User: The target is a phage transcriptional regulator of the RinA family, from Eubacteriales, and the binder is a nanobody. Each chain is numbered sequentially from its first residue.
Target: MQAEEIMEKKIASAMEVCKKYNRIKADGKKAEAVWKYNLDMAADAKYPKETEMYEEYADKALAGFKASIKWLKIVDRAMRMVLPYEAEQVLIQHFVEGKPLKSIRGGRNQYMSRTTATKYKKIGIQKLADNISSVEADLKKLEETLENSL
Starting nanobody, the first incumbent: QVQLVESGGGLVQPGGSLRLSCAASGFYVSNYLMGWFRQDPGKEREFVAALSPVDDSTAYADSVKGRFTISRDNAKNTLYLQMNNPKPEDTAVYYCARSTEWGLDLTVSEVDYWGQGTQVTVSS

Modelled complex:
Amino acid sequence: MQAEEIMEKKIASAMEVCKKYNRIKADGKKAEAVWKYNLDMAADAKYPKETEMYEEYADKALAGFKASIKWLKIVDRAMRMVLPYEAEQVLIQHFVEGKPLKSIRGGRNQYMSRTTATKYKKIGIQKLADNISSVEADLKKLEETLENSL
Amino acid sequence: QVQLVESGGGLVQPGGSLRLSCAASGFYVSNYLMGWFRQDPGKEREFVAALSPVDDSTAYADSVKGRFTISRDNAKNTLYLQMNNPKPEDTAVYYCARSTEWGLDLTVSEVDYWGQGTQVTVSS
């Protein structure tokens, strides 16, 4: 595989990480709710086999919640390492906070033009790809754990 | 039936070490916020340590930080308190505690099951 194709795949993977950020966060909250629900059910269960079943379901859901927390911590750190500051801010404000590109604020809390925000989005994703390249397998494993818990 | 059974208490000399165990049955320790409290006669139970089920983070009372370590063994379904360099003021009955909350600022009102306690006495 040529070096250009490898880099293009890493950039595409980083874009997918950005796009799924809030879904991972929401799925983590669902896993937390499933964990708590099953603990409540275990407390109300009449029979030891039912209690054990709910404890096992709670254990699986908790694993998903933990995976979501770790995934978010890894990605948050990787985004915070992005330079320049404007590129970091476009990633956070657009993908994490959900702001449209026309609403992104840069230094001194001033709006960027859409053209400038689009430029820094591209730079931000390229830098993010570099920052997560060594942990892409870890991120995928955490995603699978979360998906399997739900 | 939820049960918490503490063991490992006894007499220890200052500067020594002691490990308390809490064998749990009827639930998985890994699913719950687990903690240790202690109590002097005539006083309320005092927080010692907590271990989060979510991220395995820990919290300690200031009086025991750096000396005590909370941990668990999921295969044995057992919670531990490692007491290094104990002091005479650590003399108390130590209680294992479970909570369905998960924040590390565990209070007595948040505990839903207690063990029977194990006496630790630190000689002078």
The structures and the binding outcomes alike are computed from models of the complex, not measured.

Trial 1 puts arginine in place of Phe27 in CDR1 and tyrosine in place of Val54 in CDR2. Is the pair expected to be affinity-enhancing or affinity-reducing?

Reply: Expected to be reducing, by a large margin, so the incumbent stays. Its Phe27 only grazes the target's Glu55, while Val54 sits against target Trp35 and Phe65. With both mutations, the model settles on no clear binding arrangement. Tyrosine is bulkier and more polar than valine, which may suit that greasy spot poorly, but the two effects can't be separated.

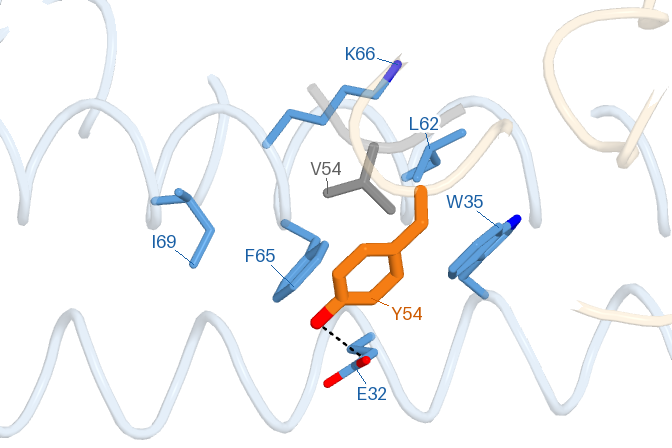
Tyrosine (orange) in place of Val54 (gray), near the target's Trp35, Phe65 and Leu62 (blue). Dashes in these pictures mark polar contacts in a single prediction; only those that persist from model to model count as bonds in the text.

User: I only have budget for variants that improve binding. Does trial 2 qualify, with lysine in place of Asn31 in CDR1 and methionine in place of Trp102 in CDR3?

Reply: It doesn't; predicted binding drops sharply, and the incumbent stays. Asn31 is well connected: it hydrogen-bonds to target Trp35, Glu55 and Asp59 and touches Leu39 and Ala58. Trp102 lies against Trp35 and Phe65 and hydrogen-bonds to Glu32. The double mutant has no dependable pose. Methionine is still oily, but it lacks tryptophan's ring and hydrogen-bonding group, a possible part of the loss.

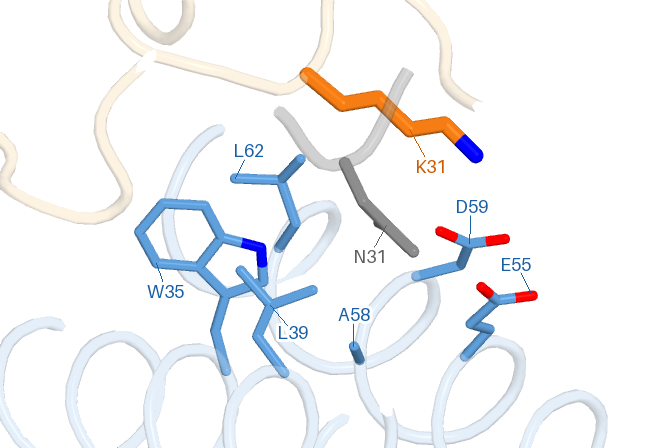
Lysine in place of Asn31, near the target's Trp35, Glu55 and Asp59.

User: Trial 3 has tyrosine in place of Phe27, proline in place of Val54 and asparagine in place of Asp56, the last also in CDR2. Could that give the binder a tighter hold on the target?

Reply: No, a much looser hold is predicted, and the incumbent stays. Phe27 has only its slight touch on target Glu55 to lose, and Asp56 has no steady contact. Val54 has more at stake, against Trp35 and Phe65. Proline is rigid and may disturb the loop there, though the model offers no reliable pose to check that against.

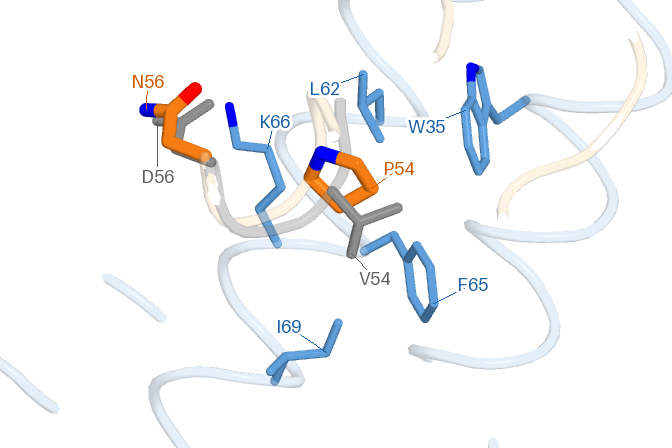
Proline in place of Val54 and asparagine in place of Asp56, laid onto the earlier design's pose, near the target's Trp35, Phe65 and Lys66.

User: In trial 4, threonine in place of Tyr28 joins arginine in place of Tyr32, both in CDR1. Does this weaken binding?

Reply: Yes, the prediction is plainly weaker, and the incumbent stays. Tyr28 lies on target Glu55 and hydrogen-bonds to it through its backbone. Tyr32 touches Leu39 and Glu55 and also hydrogen-bonds to Glu55. The replacements yield no trustworthy pose. Arginine's charge should suit Glu55, so the smaller threonine may be the problem, but this pairing can't show it.

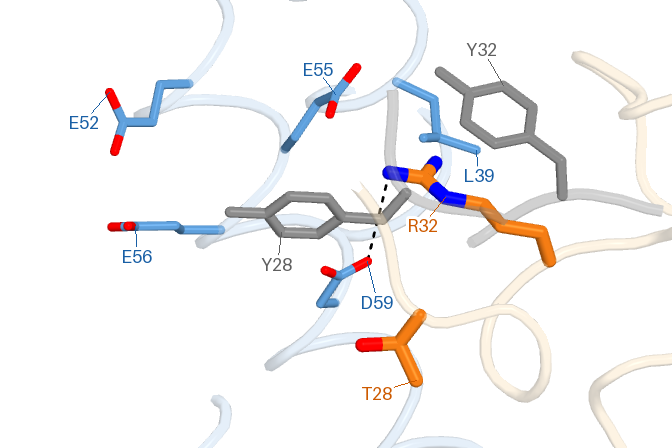
Threonine in place of Tyr28 and arginine in place of Tyr32, near the target's Leu39, Glu55 and Glu56.

User: Trial 5 moves to CDR3: arginine in place of Glu101 and threonine in place of Val108. How do these mutations alter the way the binder recognises the target?

Reply: Recognition is predicted to improve, so this design becomes the incumbent and both mutations carry forward. The contacts don't say why. Residue 101 brushes target Lys36 before and after, and residue 108 has no steady contact either way. Arginine beside lysine is not an obvious gain in charge.

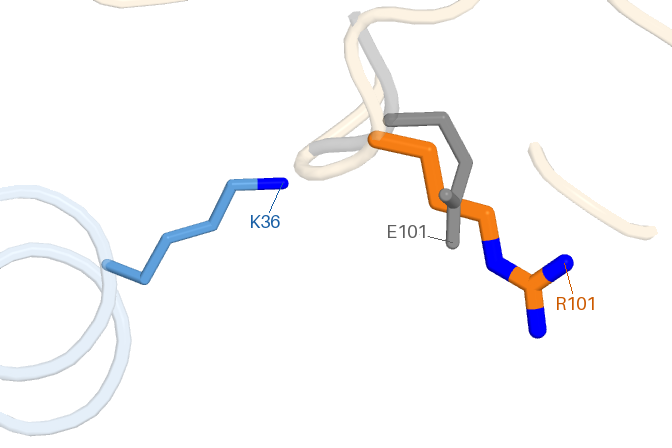
Arginine in place of Glu101, near the target's Lys36.

User: On that new incumbent, trial 6 tries asparagine in place of Phe27 and glycine in place of Tyr32. Enhancing or reducing?

Reply: Expected to be strongly reducing; the incumbent stays. Phe27 is still marginal, at the edge of target Glu55, whereas Tyr32 contacts Leu39 and hydrogen-bonds to Glu55. Glycine has no side chain to do either job, a likely contributor to the loss. No firm pose emerges for the pair.

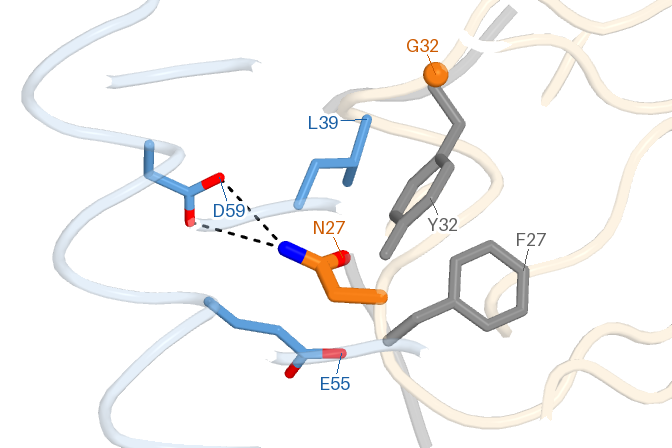
Asparagine in place of Phe27 and glycine in place of Tyr32, near the target's Leu39 and Glu55.

User: Does trial 7 earn a place in my budget? It has asparagine in place of Gly26, threonine in place of Ser30 and histidine in place of Asn31, all in CDR1.

Reply: It doesn't; binding is predicted to fall a long way, and the incumbent stays. Gly26 lightly meets target Thr51, and Ser30 lightly meets Asp59 and Leu62. Asn31 holds the larger share, with its hydrogen bonds to Trp35, Glu55 and Asp59. Histidine's bulkier ring may not fit that role, but the model gives no clear pose and the three mutations arrive together.

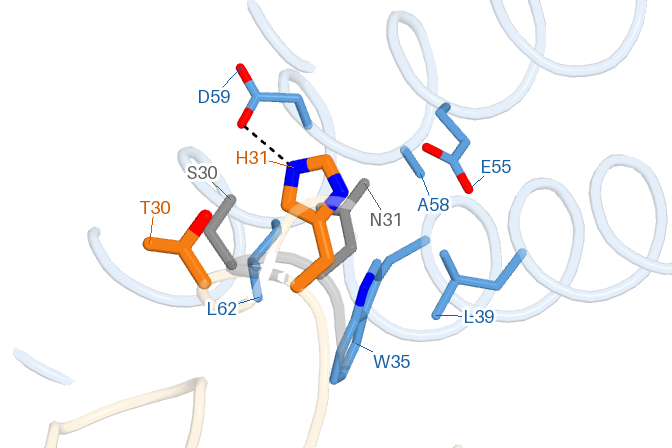
Threonine in place of Ser30 and histidine in place of Asn31, near the target's Trp35, Glu55 and Asp59.

User: Trial 8 combines leucine in place of Phe27, serine in place of Tyr28 and aspartate in place of Asn31. Could the hold tighten?

Reply: No, the predicted hold is far looser, and the incumbent stays. Phe27 contributes little, but Tyr28 contacts target Glu55 and Glu56, and Asn31 bonds to Glu55 and Asp59. Aspartate would bring a negative charge to those acids, so repulsion is a plausible reason that the modelled pose is lost.

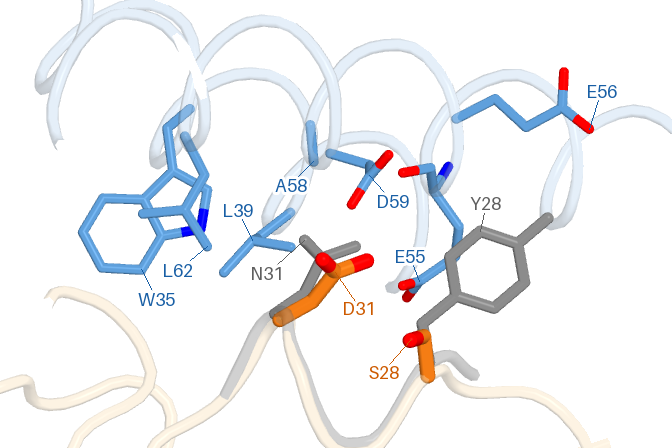
Serine in place of Tyr28 and aspartate in place of Asn31, laid onto the earlier design's pose, near the target's Glu55, Glu56 and Asp59.

User: Does trial 9, leucine in place of Tyr28 with asparagine in place of Val54, weaken binding?

Reply: Yes, severely, by prediction, and the incumbent stays. Tyr28 gives up its contacts with target Glu55 and Glu56, and Val54 its place against Trp35 and Phe65, with no convincing pose in return. Polar asparagine is probably a poor match for those two aromatic residues; leucine's share is unknown.

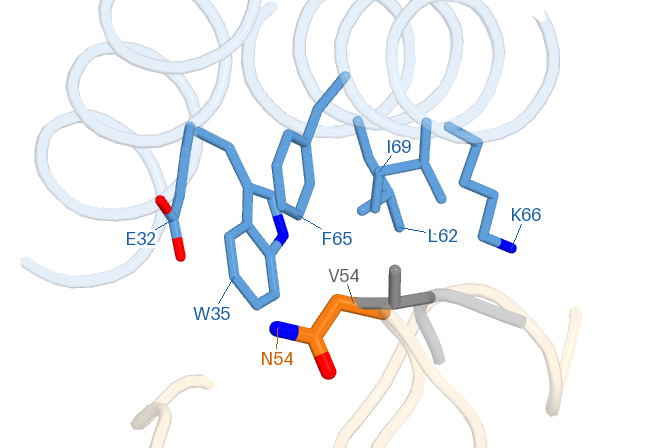
Asparagine in place of Val54, near the target's Trp35, Leu62 and Phe65.

User: Trial 10 spans two loops: glycine in place of Tyr28, glutamate in place of Tyr32 and phenylalanine in place of Trp102. What happens to recognition?

Reply: It is predicted to worsen greatly, and the incumbent stays. Tyr28 and Tyr32 both engage target Glu55, while Trp102 contacts Glu32, Trp35 and Phe65. Glutamate at 32 would set like charges against each other at Glu55, one likely source of trouble. The model can't place this variant with confidence, so the blame stays shared.

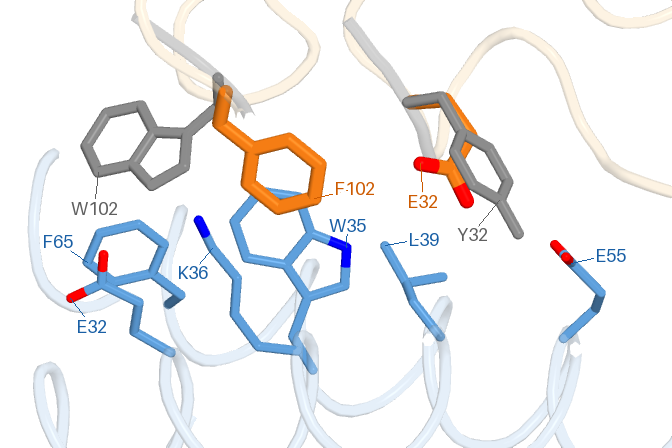
Glutamate in place of Tyr32 and phenylalanine in place of Trp102, laid onto the earlier design's pose, near the target's Glu32, Trp35 and Glu55.

User: For trial 11, arginine replaces Asn31 and isoleucine replaces Val54. Which way is affinity expected to go?

Reply: Down, and by a lot; the incumbent stays. Asn31's hydrogen bonds to target Trp35, Glu55 and Asp59 are at risk, as is Val54's contact with Trp35 and Phe65. Arginine's charge ought to suit the nearby acids, so its greater length may be what the site rejects. Without a settled pose, that remains a guess.

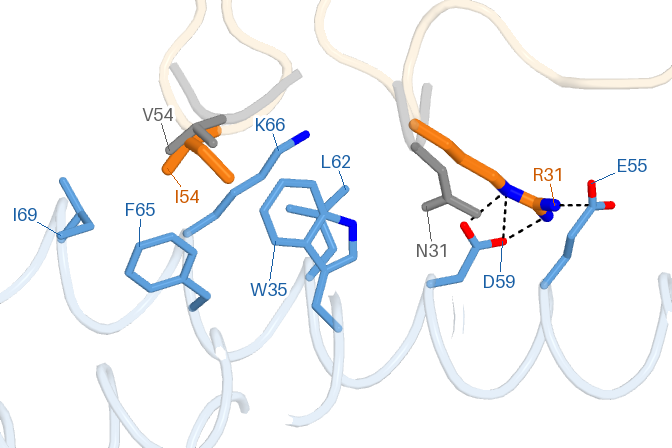
Arginine in place of Asn31 and isoleucine in place of Val54, near the target's Trp35, Asp59 and Phe65.

User: Trial 12 brings arginine in place of Tyr32, aspartate in place of Ser57 in CDR2 and threonine in place of Glu110 in CDR3. Does it qualify as an improvement?

Reply: It qualifies; predicted binding goes up, and all three mutations carry forward in a new incumbent. Arg32 trades tyrosine's contacts for a salt bridge with target Glu55, a natural match of charges. The pose also shifts: Ser30's backbone now bonds to Lys66, Asn31 bonds to Asp59 and Pro53 meets Leu62, while Tyr28 lets go of Glu55 and Glu56. Residues 57 and 110 have no steady contact, so their share is unclear.

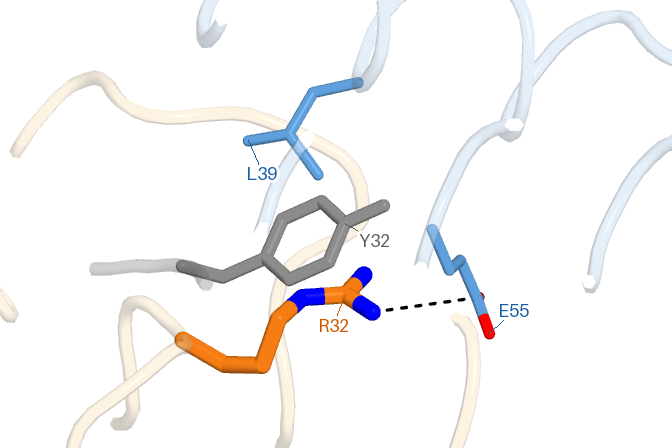
Arginine in place of Tyr32, near the target's Leu39 and Glu55.

User: With that incumbent, trial 13 places isoleucine at Val54 and tyrosine at Arg98 in CDR3. A tighter hold?

Reply: No, a far looser one is predicted, and the incumbent stays. Isoleucine keeps valine's contacts with target Trp35 and Phe65. Tyr98, however, is uncharged and loses Arg98's salt bridge with Glu55, the likelier cause. Tyr28 regains Glu55, but Ser30, Asn31 and Pro53 lose their newer contacts with Lys66, Asp59 and Leu62.

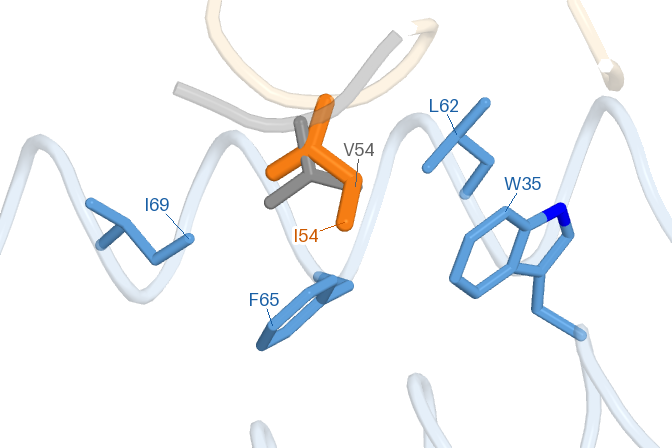
Isoleucine in place of Val54, near the target's Trp35, Leu62 and Phe65.

User: Trial 14 tests alanine in place of Arg101 and arginine in place of Trp102. Does that weaken binding?

Reply: Yes, plainly, according to the prediction, and the incumbent stays. In its shifted pose, Arg101 forms salt bridges with target Asp40 and Asp44, and small, neutral alanine cannot. Arg102 gains a salt bridge with Asp40 but gives up Trp102's contact with Trp35 and Leu39. The two losses come together, so neither can be weighed alone.

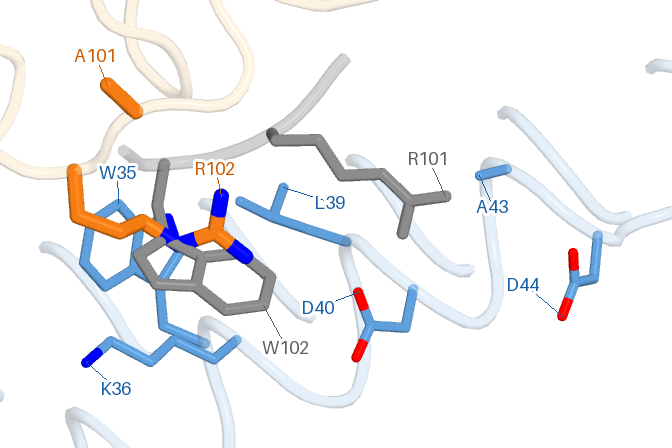
Alanine in place of Arg101 and arginine in place of Trp102, near the target's Trp35, Asp40 and Asp44.

User: Trial 15 is serine in place of Thr100 and arginine in place of Gly103, both in CDR3. How is recognition affected?

Reply: It is predicted to improve, so this becomes the incumbent with both mutations kept. Ser100 still just grazes target Leu39 and Ala43. Arg103 comes near Asp40, where opposite charges may help a little. Nearby, Arg101 now also rests on Ala43, and Trp102 gains a hydrogen bond to Asp40. Which mutation matters more is open.

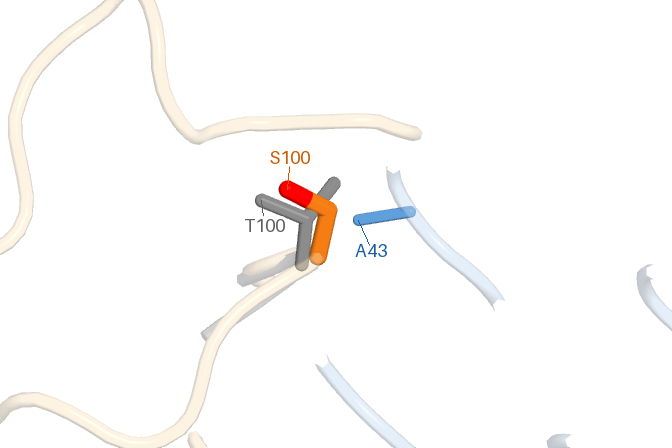
Serine in place of Thr100, near the target's Ala43.

User: Trial 16 sets tyrosine in place of Arg98 and asparagine in place of Arg101. Enhancing or reducing?

Reply: Expected to be heavily reducing; the incumbent stays. Arg98 loses its salt bridge with target Glu55, and Arg101 loses its own with Asp40 and Asp44. Neither neutral replacement keeps a steady contact, so lost charge pairing is the likely reason. Tyr28 returns to Glu55 and Glu56, which evidently doesn't compensate in the model.

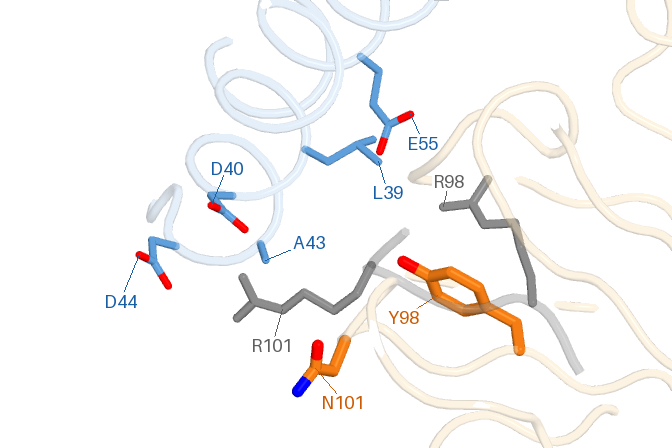
Tyrosine in place of Arg98 and asparagine in place of Arg101, near the target's Asp40, Asp44 and Glu55.

User: Which design stands as the overall best, and what does this target want from a binder?

Reply: The best is the design from trial 15, predicted to bind far better than the start, with a confidently modelled interface.
Final nanobody: QVQLVESGGGLVQPGGSLRLSCAASGFYVSNRLMGWFRQDPGKEREFVAALSPVDDDTAYADSVKGRFTISRDNAKNTLYLQMNNPKPEDTAVYYCARSSRWRLDLTTSTVDYWGQGTQVTVSS

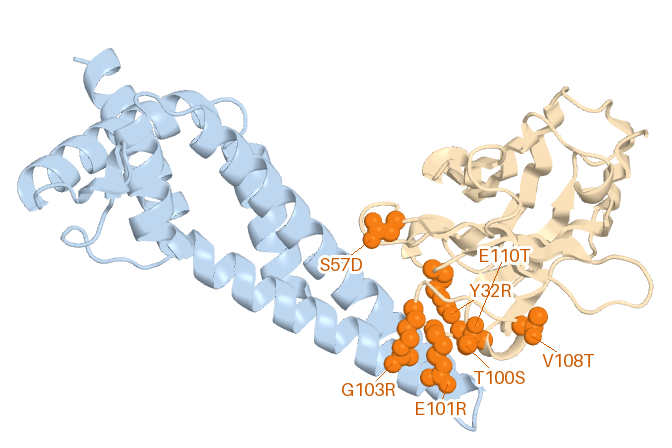
The whole final complex, with the target pale blue, the binder pale orange and the side chains changed from the start as orange spheres.

The predictions favor positive charge facing the target's acids. Arginines at 32 and 98 pair with Glu55, and Arg101 pairs with Asp40 and Asp44. Arg32 does fail once, beside threonine at 28, so its setting matters. Both trials that remove Arg98 lose heavily, and both that remove Arg101 lose too, though always with a second mutation.

They also favor a compact, oily residue at 54 and tryptophan at 102, around target Trp35. Every replacement tried at either position loses, again never alone; even isoleucine at 54, which keeps the contacts, comes in a losing pair. Pro53 adds contact with Trp35 and Leu62, and Asp55 forms a salt bridge with Lys73.

Asparagine looks best kept at 31: lysine, arginine, histidine and aspartate all appear in losing combinations. Tyr28 is less certain. Its replacements lose, yet the best design no longer relies on its contacts.

What to avoid is acidic side chains facing Glu55 or Asp59, neutral ones where the arginines pair, and polar ones against Trp35 and Phe65. Two like-charge contacts remain, Arg72 near Lys66 and Asp112 near Glu55; no trial changes either residue, so whether relieving them would help is unknown.